Q: What surface does the binder cover? The target is an S1 motif domain-containing protein from Acetobacteraceae, possibly just one domain of it.

Target sequence: MRASSRSPDLFRVTVLGMRPSPQRDQGFAEYRDAERRAKEDTRRTICAHDIYLGTRLVATVTASSFAGKISVDMTAFGSRFA

Starting binder: MDEEEELAERMLRISEIIREDEELRELYLKVWRSVNNALKEAKEKYGPSEDGYDDFMEVRRKIIREQAESLEEILEEYRKKKAA

Co-folded model of the target and the binder:
């Protein structure tokens, strides 16, 4: 049973559609590190990936092709971390 | 595990299965291009302000559901071809 988080929220990367989970998803203290991981995962799979801080969506990362351009689309909330 | 997470896992699994099949990769990319365009449109409409966050997330859920249906059709075709 988990009552609440006492640690600060971390950035986490999930495939589009999955909610972030502290038990499953690696946490990053710095947005830049989460962004790098999300770009790597998106380039490898083509699947869009979300970056969350806690449960709040920060950005979505997309790819145009398997070897193509990676785009990062930040939410209004997430723009504070750019 | 809820329905949305199950669909997301299937999407990731499809990307792994189709790497070796150039025809299925092209179909997969077309679906993802459509999804990415829809996500950009939703961001432009709802994403500029924090007030639109809940609406934005709801539209994203609908886009993801529609995409998963398209990808499952592709996966079904793949399975039929490999079984033949």
């Amino acid at each position: 049973m988990r009552a609440s988080s006492r640690s600060p929220d971390l950035f986490r990367v999930t495939v589009l559609g999955m909610r972030p989970s502290p038990q499953r998803d690696q946490g990053f203290a710095e947005y830049r590190d989460a962004e790098r991981r999300a770009k790597e995962d998106t380039r490898r799979t083509i699947c869009a990936h979300d970056i969350y801080l806690g449960t709040r969506l920060v950005a979505t990362v997309t790819a145009s092709s398997f070897a193509g351009k990676i785009s990062v689309d930040m939410t209004a909330f997430g723009s504070r971390f750019a | 595990m809820d329905e949305e997470e199950e669909l997301a896992e299937r999407m990731l699994r499809i990307s792994e299965i189709i790497r070796e099949d150039e025809e299925l990769r092209e179909l997969y990319l077309k679906v993802w291009r459509s999804v990415n365009n829809a996500l950009k449109e939703a961001k432009e409409k709802y994403g500029p302000s924090e007030d639109g966050y809940d609406d934005f997330m709801e539209v994203r859920r609908k886009i993801i559901r529609e995409q998963a249906e398209s990808l499952e059709e592709i996966l079904e075709e793949y399975r039929k071809k490999k079984a033949a």

A: The 84-residue minibinder lays three helices across the target's strands and neighboring loops. The surface includes nonpolar Leu16, Met18, Ile46, Leu57 and Phe66, along with charged Arg19, Asp50 and Arg80. All structures and binding outcomes here are computed predictions, not measurements.

Q: Each variant is compared with the parent sequence, the best design so far. What does Asp54Glu do? Binder Asp54, in helix 3, has no steady target contact.

A: It is predicted to improve binding and is carried forward. Glu54 makes no steady contact either. Elsewhere, binder Glu5 gains a hydrogen bond to the backbone of target Arg19, while binder Glu50 loses its salt bridge to target Arg80. Glutamate suits helices better than aspartate, so the benefit may be indirect.

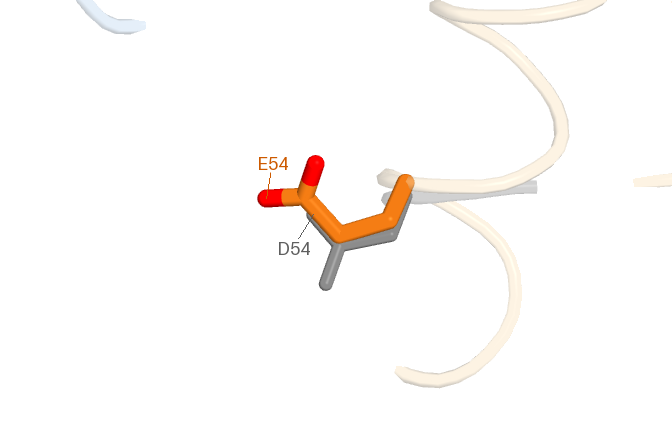
Asp54Glu, with the old side chain gray and the new one orange; target residues, blue in these close-ups, are too distant to appear. Each close-up shows one of several predicted models, with close polar atoms joined by dashes; the text follows the consensus of the predictions, so the two can differ.

Q: And Pro48Lys? This binder loop proline only grazes target Ala76.

A: The variant comes out ahead in the prediction and becomes the parent sequence. Lys48 also just brushes Ala76, but binder Glu50 regains its salt bridge to target Arg80, and binder Arg60 hydrogen-bonds to target Thr60. A more flexible loop may let helix 3 settle better.

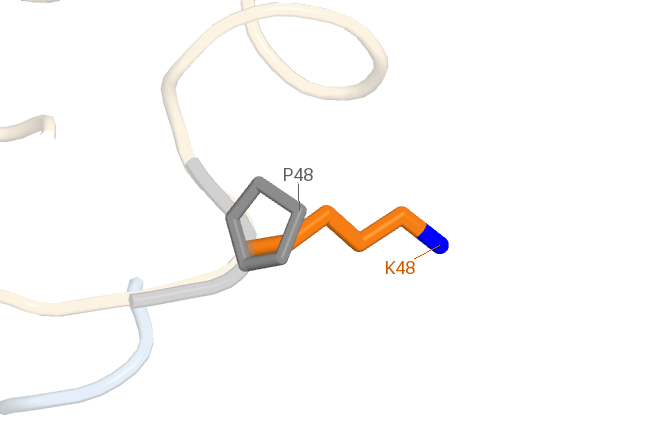
Pro48Lys, with no target residue near enough to draw.

Q: Binder Met57, in helix 3, rests against target Leu57. What happens with Met57Tyr?

A: Predicted binding is greatly reduced. No reliable pose emerges, so the tyrosine's contacts are unknown. A rigid ring may not fit where flexible methionine does.

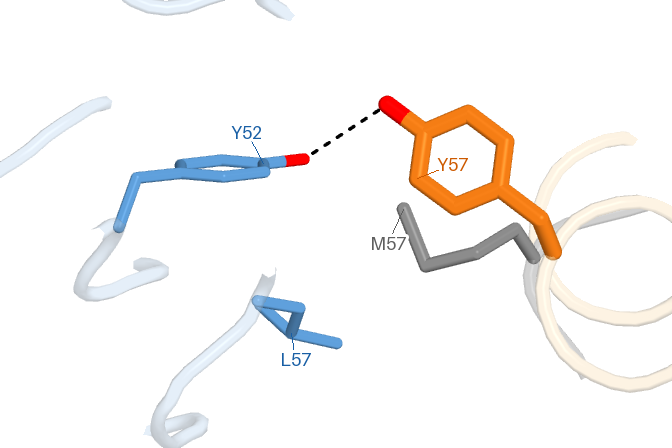
Met57Tyr beside target Tyr52 and Leu57.

Q: What about Asn36Met in helix 2? Binder Asn36 touches target Thr62 and hydrogen-bonds to the backbone of Ala63.

A: It is predicted to impair binding. Met36 lies against target Thr62 and Ser64 but cannot donate that hydrogen bond, and binder Arg33 loses its own bond to the Ser64 backbone. This stretch of backbone seems to prefer polar partners.

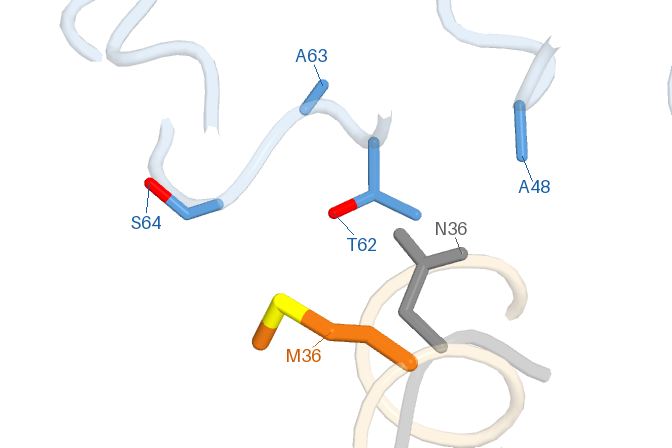
Asn36Met with target Ala48, Thr62, Ala63 and Ser64.

Q: Binder Leu29, also in helix 2, contacts target Ile46 and Ser65. How does Leu29Asp fare?

A: It comes out far behind in the prediction. Asp29 keeps Ser65 but loses Ile46, and binder Arg33 again lets go of target Ser64. A short, charged side chain is probably a poor neighbor for the nonpolar isoleucine.

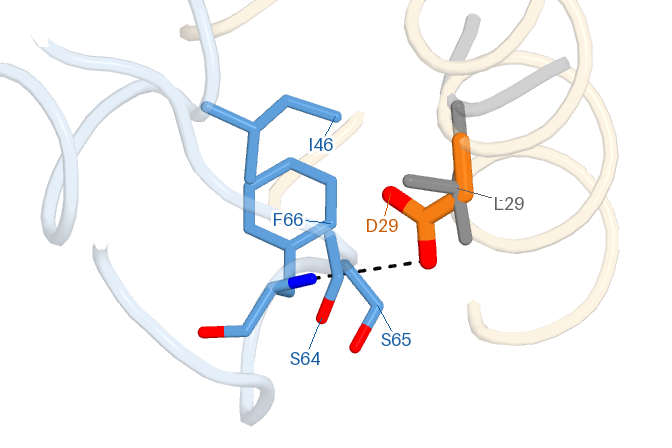
Leu29Asp near target Ile46, Ser64, Ser65 and Phe66.

Q: What does Glu58Lys do? Binder Glu58, in helix 3, makes no lasting contact with the target.

A: Predicted binding is sharply reduced. Lys58 has no steady partner either, so the contacts do not explain the result. The charge reversal might disturb the binder's own helices or its attraction to the target.

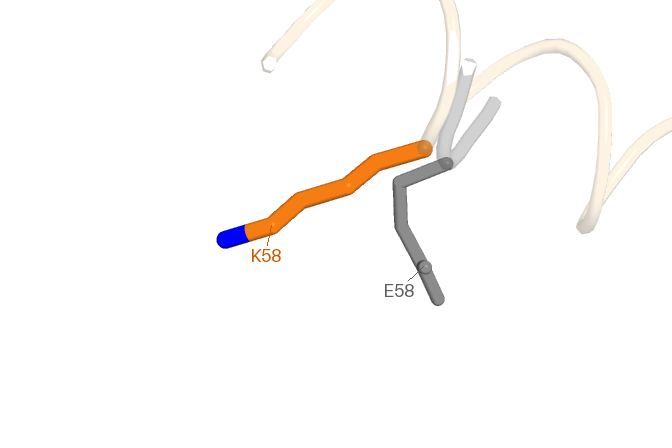
Glu58Lys, with no target residue close enough to show.

Q: Near the binder's N-terminus, Asp2 forms a salt bridge with target Arg19. What about Asp2Ser?

A: The variant comes out behind in the prediction. Ser2 has no steady contact, and binder Glu5 stops packing against Arg19. Removing a negative charge likely loosens the hold on this arginine.

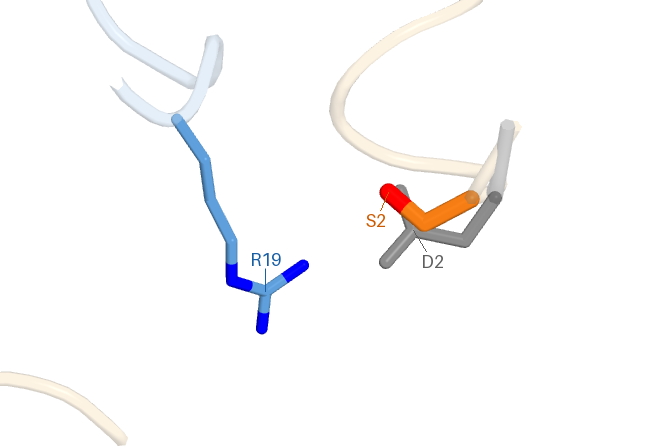
Asp2Ser and target Arg19.

Q: What does Leu29Thr do to the binder position that touches target Ile46 and Ser65?

A: Predicted binding is improved, and Thr29 joins the parent sequence. It keeps both contacts, while binder Leu12 gains one with target Cys47. Unlike aspartate, threonine is uncharged and offers a methyl group to Ile46. Being smaller than leucine, it may also let the binder sit closer.

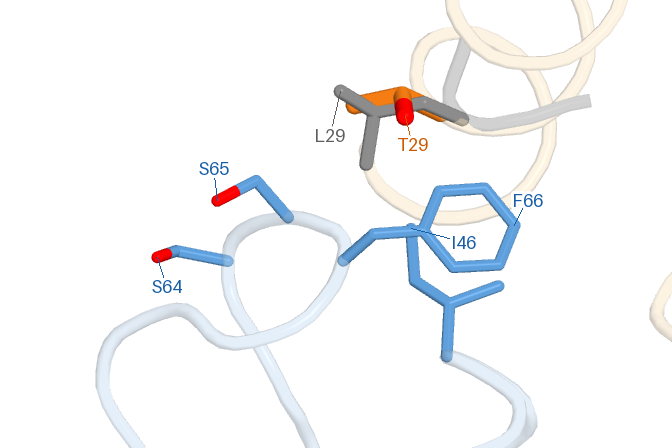
Leu29Thr among target Ile46, Ser64, Ser65 and Phe66.

Q: Binder Lys43, in helix 2, lies against target Asp73 and hydrogen-bonds to the backbone of Met74. How does Lys43Thr compare?

A: It is predicted to impair binding severely. Thr43 hardly reaches either residue, and binder Glu50 loses a salt bridge to target Arg56. New contacts from binder Gly47 and Phe56 apparently do not compensate. Lysine's length, and perhaps its charge near Asp73, seem to matter.

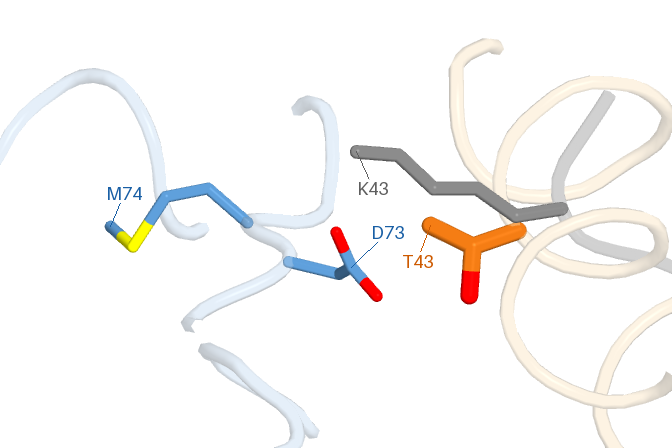
Lys43Thr with target Asp73 and Met74.

Q: What does Met57Tyr do now that the parent sequence carries Thr29? Binder Met57 still touches target Leu57.

A: Predicted binding is again greatly reduced. This time Tyr57 leaves target Leu57, packing against Arg19 and hydrogen-bonding to its backbone. Binder Asp2 and Glu5 both lose their salt bridges to that arginine. The ring seems to fit poorly in methionine's place and to disrupt the neighboring contacts.

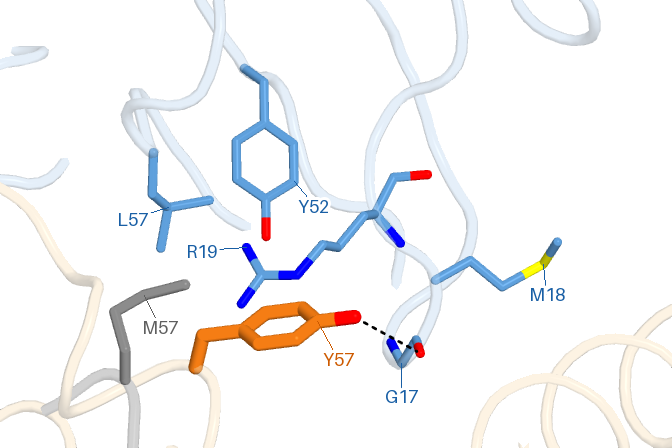
Met57Tyr with target Gly17, Met18, Arg19, Tyr52 and Leu57.

Q: In helix 1, binder Ala8 sits against target Gly17 and Met18. What about Ala8Leu?

A: It comes out well behind in the prediction, by a large margin. Leu8 touches target Val15 instead of either original partner. Alanine probably allows a close approach to this loop that leucine's bulk prevents.

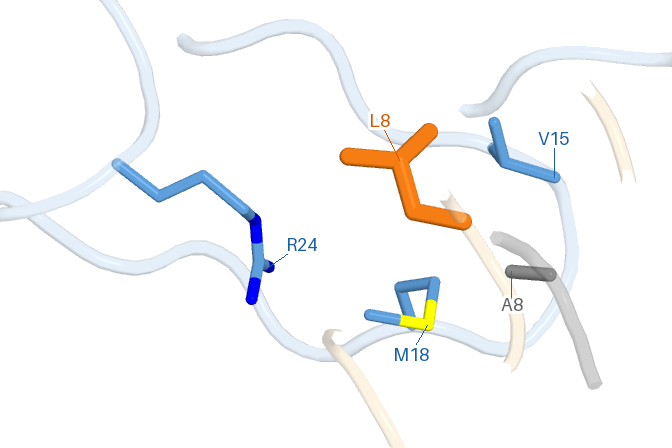
Ala8Leu, with the old binder overlaid on the new pose, near target Val15, Met18 and Arg24.

Q: Binder Arg25, in helix 2, leans on target Phe66. What happens with Arg25Leu?

A: Predicted binding is much reduced. Leu25 still touches Phe66, but contacts rearrange elsewhere: binder Ala8 loses target Gly17 and Met18, and binder Leu12 loses Cys47. Arginine can lay its flat, charged end against an aromatic ring, which may support the original pose better than nonpolar contact alone.

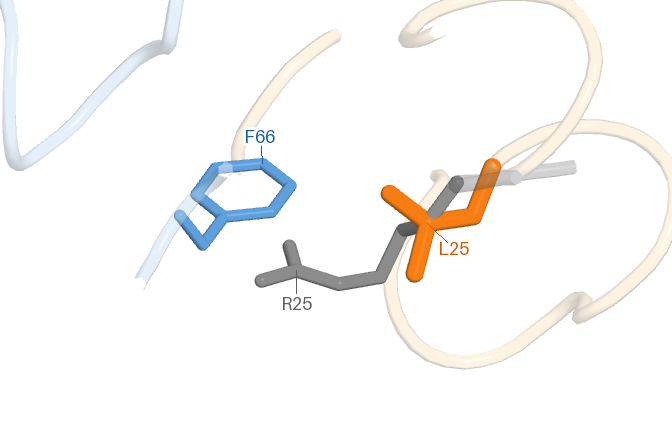
Arg25Leu beside target Phe66.

Q: And Glu5Asp in helix 1? Binder Glu5 touches target Met18, salt-bridges to Arg19 and hydrogen-bonds to that arginine's backbone.

A: It is predicted to impair binding substantially. Asp5 retains Met18 but loses both links to Arg19. The charge is the same, so the shorter reach is the likely problem.

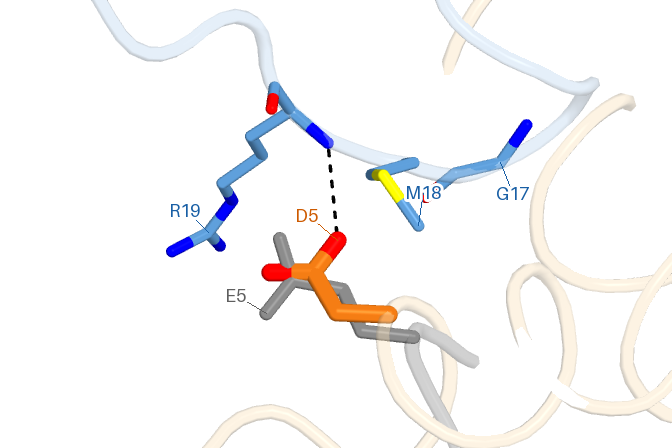
Glu5Asp with target Gly17, Met18 and Arg19.

Q: Binder Arg33, in helix 2, hydrogen-bonds to the backbone of target Ser64. How does Arg33Ser fare?

A: The variant falls far behind in the prediction. Ser33 makes no steady contact. Serine can donate a hydrogen bond, but is presumably too short to span this gap.

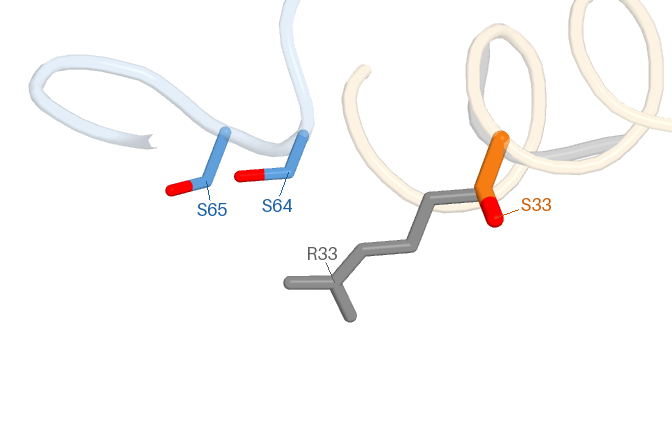
Arg33Ser near target Ser64 and Ser65.

Q: In helix 3, binder Arg60 salt-bridges to target Asp50, packs against Leu57 and hydrogen-bonds to Thr60. What does Arg60Glu do?

A: Predicted binding is heavily reduced. Glu60 touches target Leu16 and bonds to the Gly17 backbone, but loses the original interactions and puts a negative charge near Asp50. Repulsion probably adds to the cost of those losses.

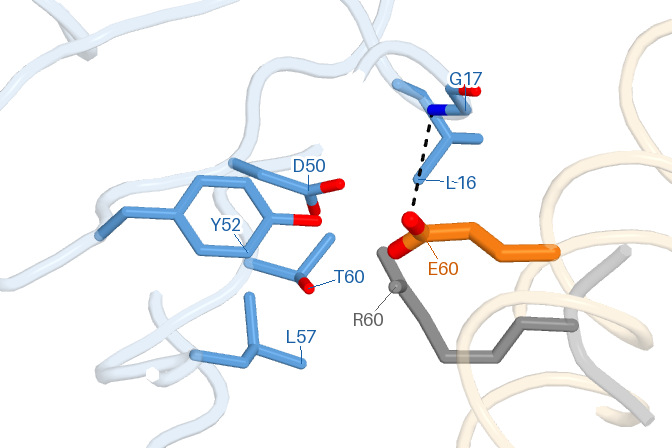
Arg60Glu with target Leu16, Gly17, Asp50, Leu57 and Thr60.

Q: What about Arg25Tyr, replacing the binder arginine that rests on target Phe66?

A: It is predicted to impair binding greatly. Tyr25 keeps the Phe66 contact, yet binder Ala8 loses target Gly17, Leu12 loses Cys47, and Thr29 loses Ile46. As with leucine, touching Phe66 is not enough, which suggests that arginine's charge or shape helps position the binder.

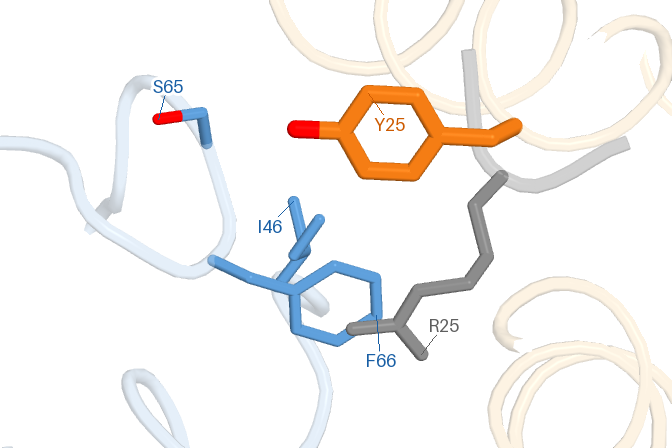
Arg25Tyr near target Ile46, Ser65 and Phe66.

Q: How does Arg60Lys compare? It keeps the charge of the binder arginine that engages target Asp50, Leu57 and Thr60.

A: It comes out far behind in the prediction. Lys60 preserves the Asp50 salt bridge but loses Leu57 and Thr60. Charge alone appears insufficient, since arginine's broad guanidinium group can serve several partners at once.

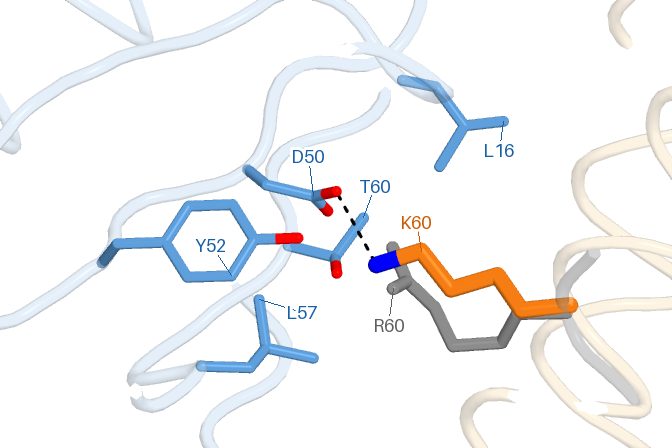
Arg60Lys with target Leu16, Asp50, Tyr52, Leu57 and Thr60.

Q: Binder Trp32, in helix 2, nestles against target Leu16, Ile46, Cys47 and Ala48. What happens with Trp32Leu?

A: Predicted binding is sharply reduced. Leu32 only skims target Ile46, Ala63 and Ser65. Binder Thr29 also loses Ile46, and Glu5 loses its bonds to target Arg19. Leucine is probably too small to cover the patch that tryptophan spans.

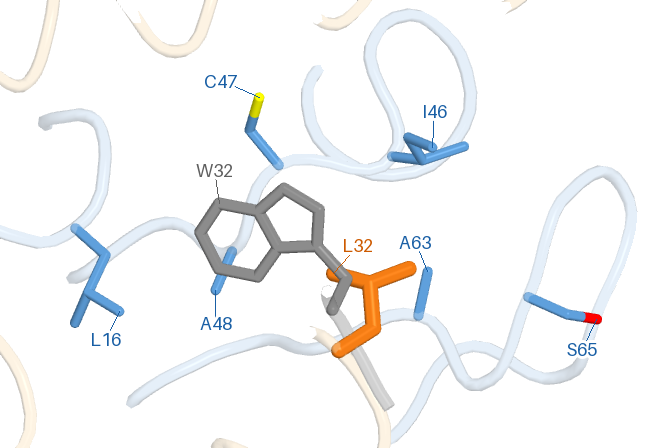
Trp32Leu with target Leu16, Ile46, Cys47, Ala48, Ala63 and Ser65.

Q: Which design is best overall?

A: The one carrying Leu29Thr + Pro48Lys + Asp54Glu. It comes out far ahead of the starting binder in the prediction, with a confidently modelled interface.

Final binder: MDEEEELAERMLRISEIIREDEELRELYTKVWRSVNNALKEAKEKYGKSEDGYEDFMEVRRKIIREQAESLEEILEEYRKKKAA

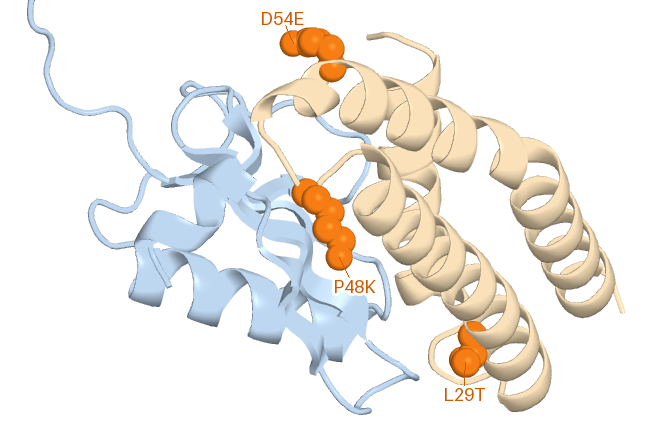
The whole final complex, with the target pale blue, the binder pale orange and the side chains that differ from the start as orange spheres.

Q: What does this target want from a binder?

A: The predictions favor a large aromatic, binder Trp32, over the target's Leu16 and Ile46 to Ala48, with compact, uncharged Thr29 beside it. Helix 1 does best with small Ala8 against target Gly17 and Met18, and with acidic Asp2 and the longer Glu5 reaching target Arg19.

Along helix 2, they favor binder Arg25 on target Phe66, and hydrogen-bond donors with enough reach for the target backbone: Arg33 to Ser64, Asn36 to Ala63 and Lys43 to Met74. In helix 3, flexible Met57 suits target Leu57, and Arg60 ties together target Asp50, Leu57 and Thr60. Binder Lys48 and Glu54 are favored despite having little or no target contact.

The predictions argue against added bulk at binder positions 8 and 57, a negative charge at 29 or 60, and lysine at 58. They also disfavor shrinking Trp32 or shortening the long polar side chains, even when the charge is preserved.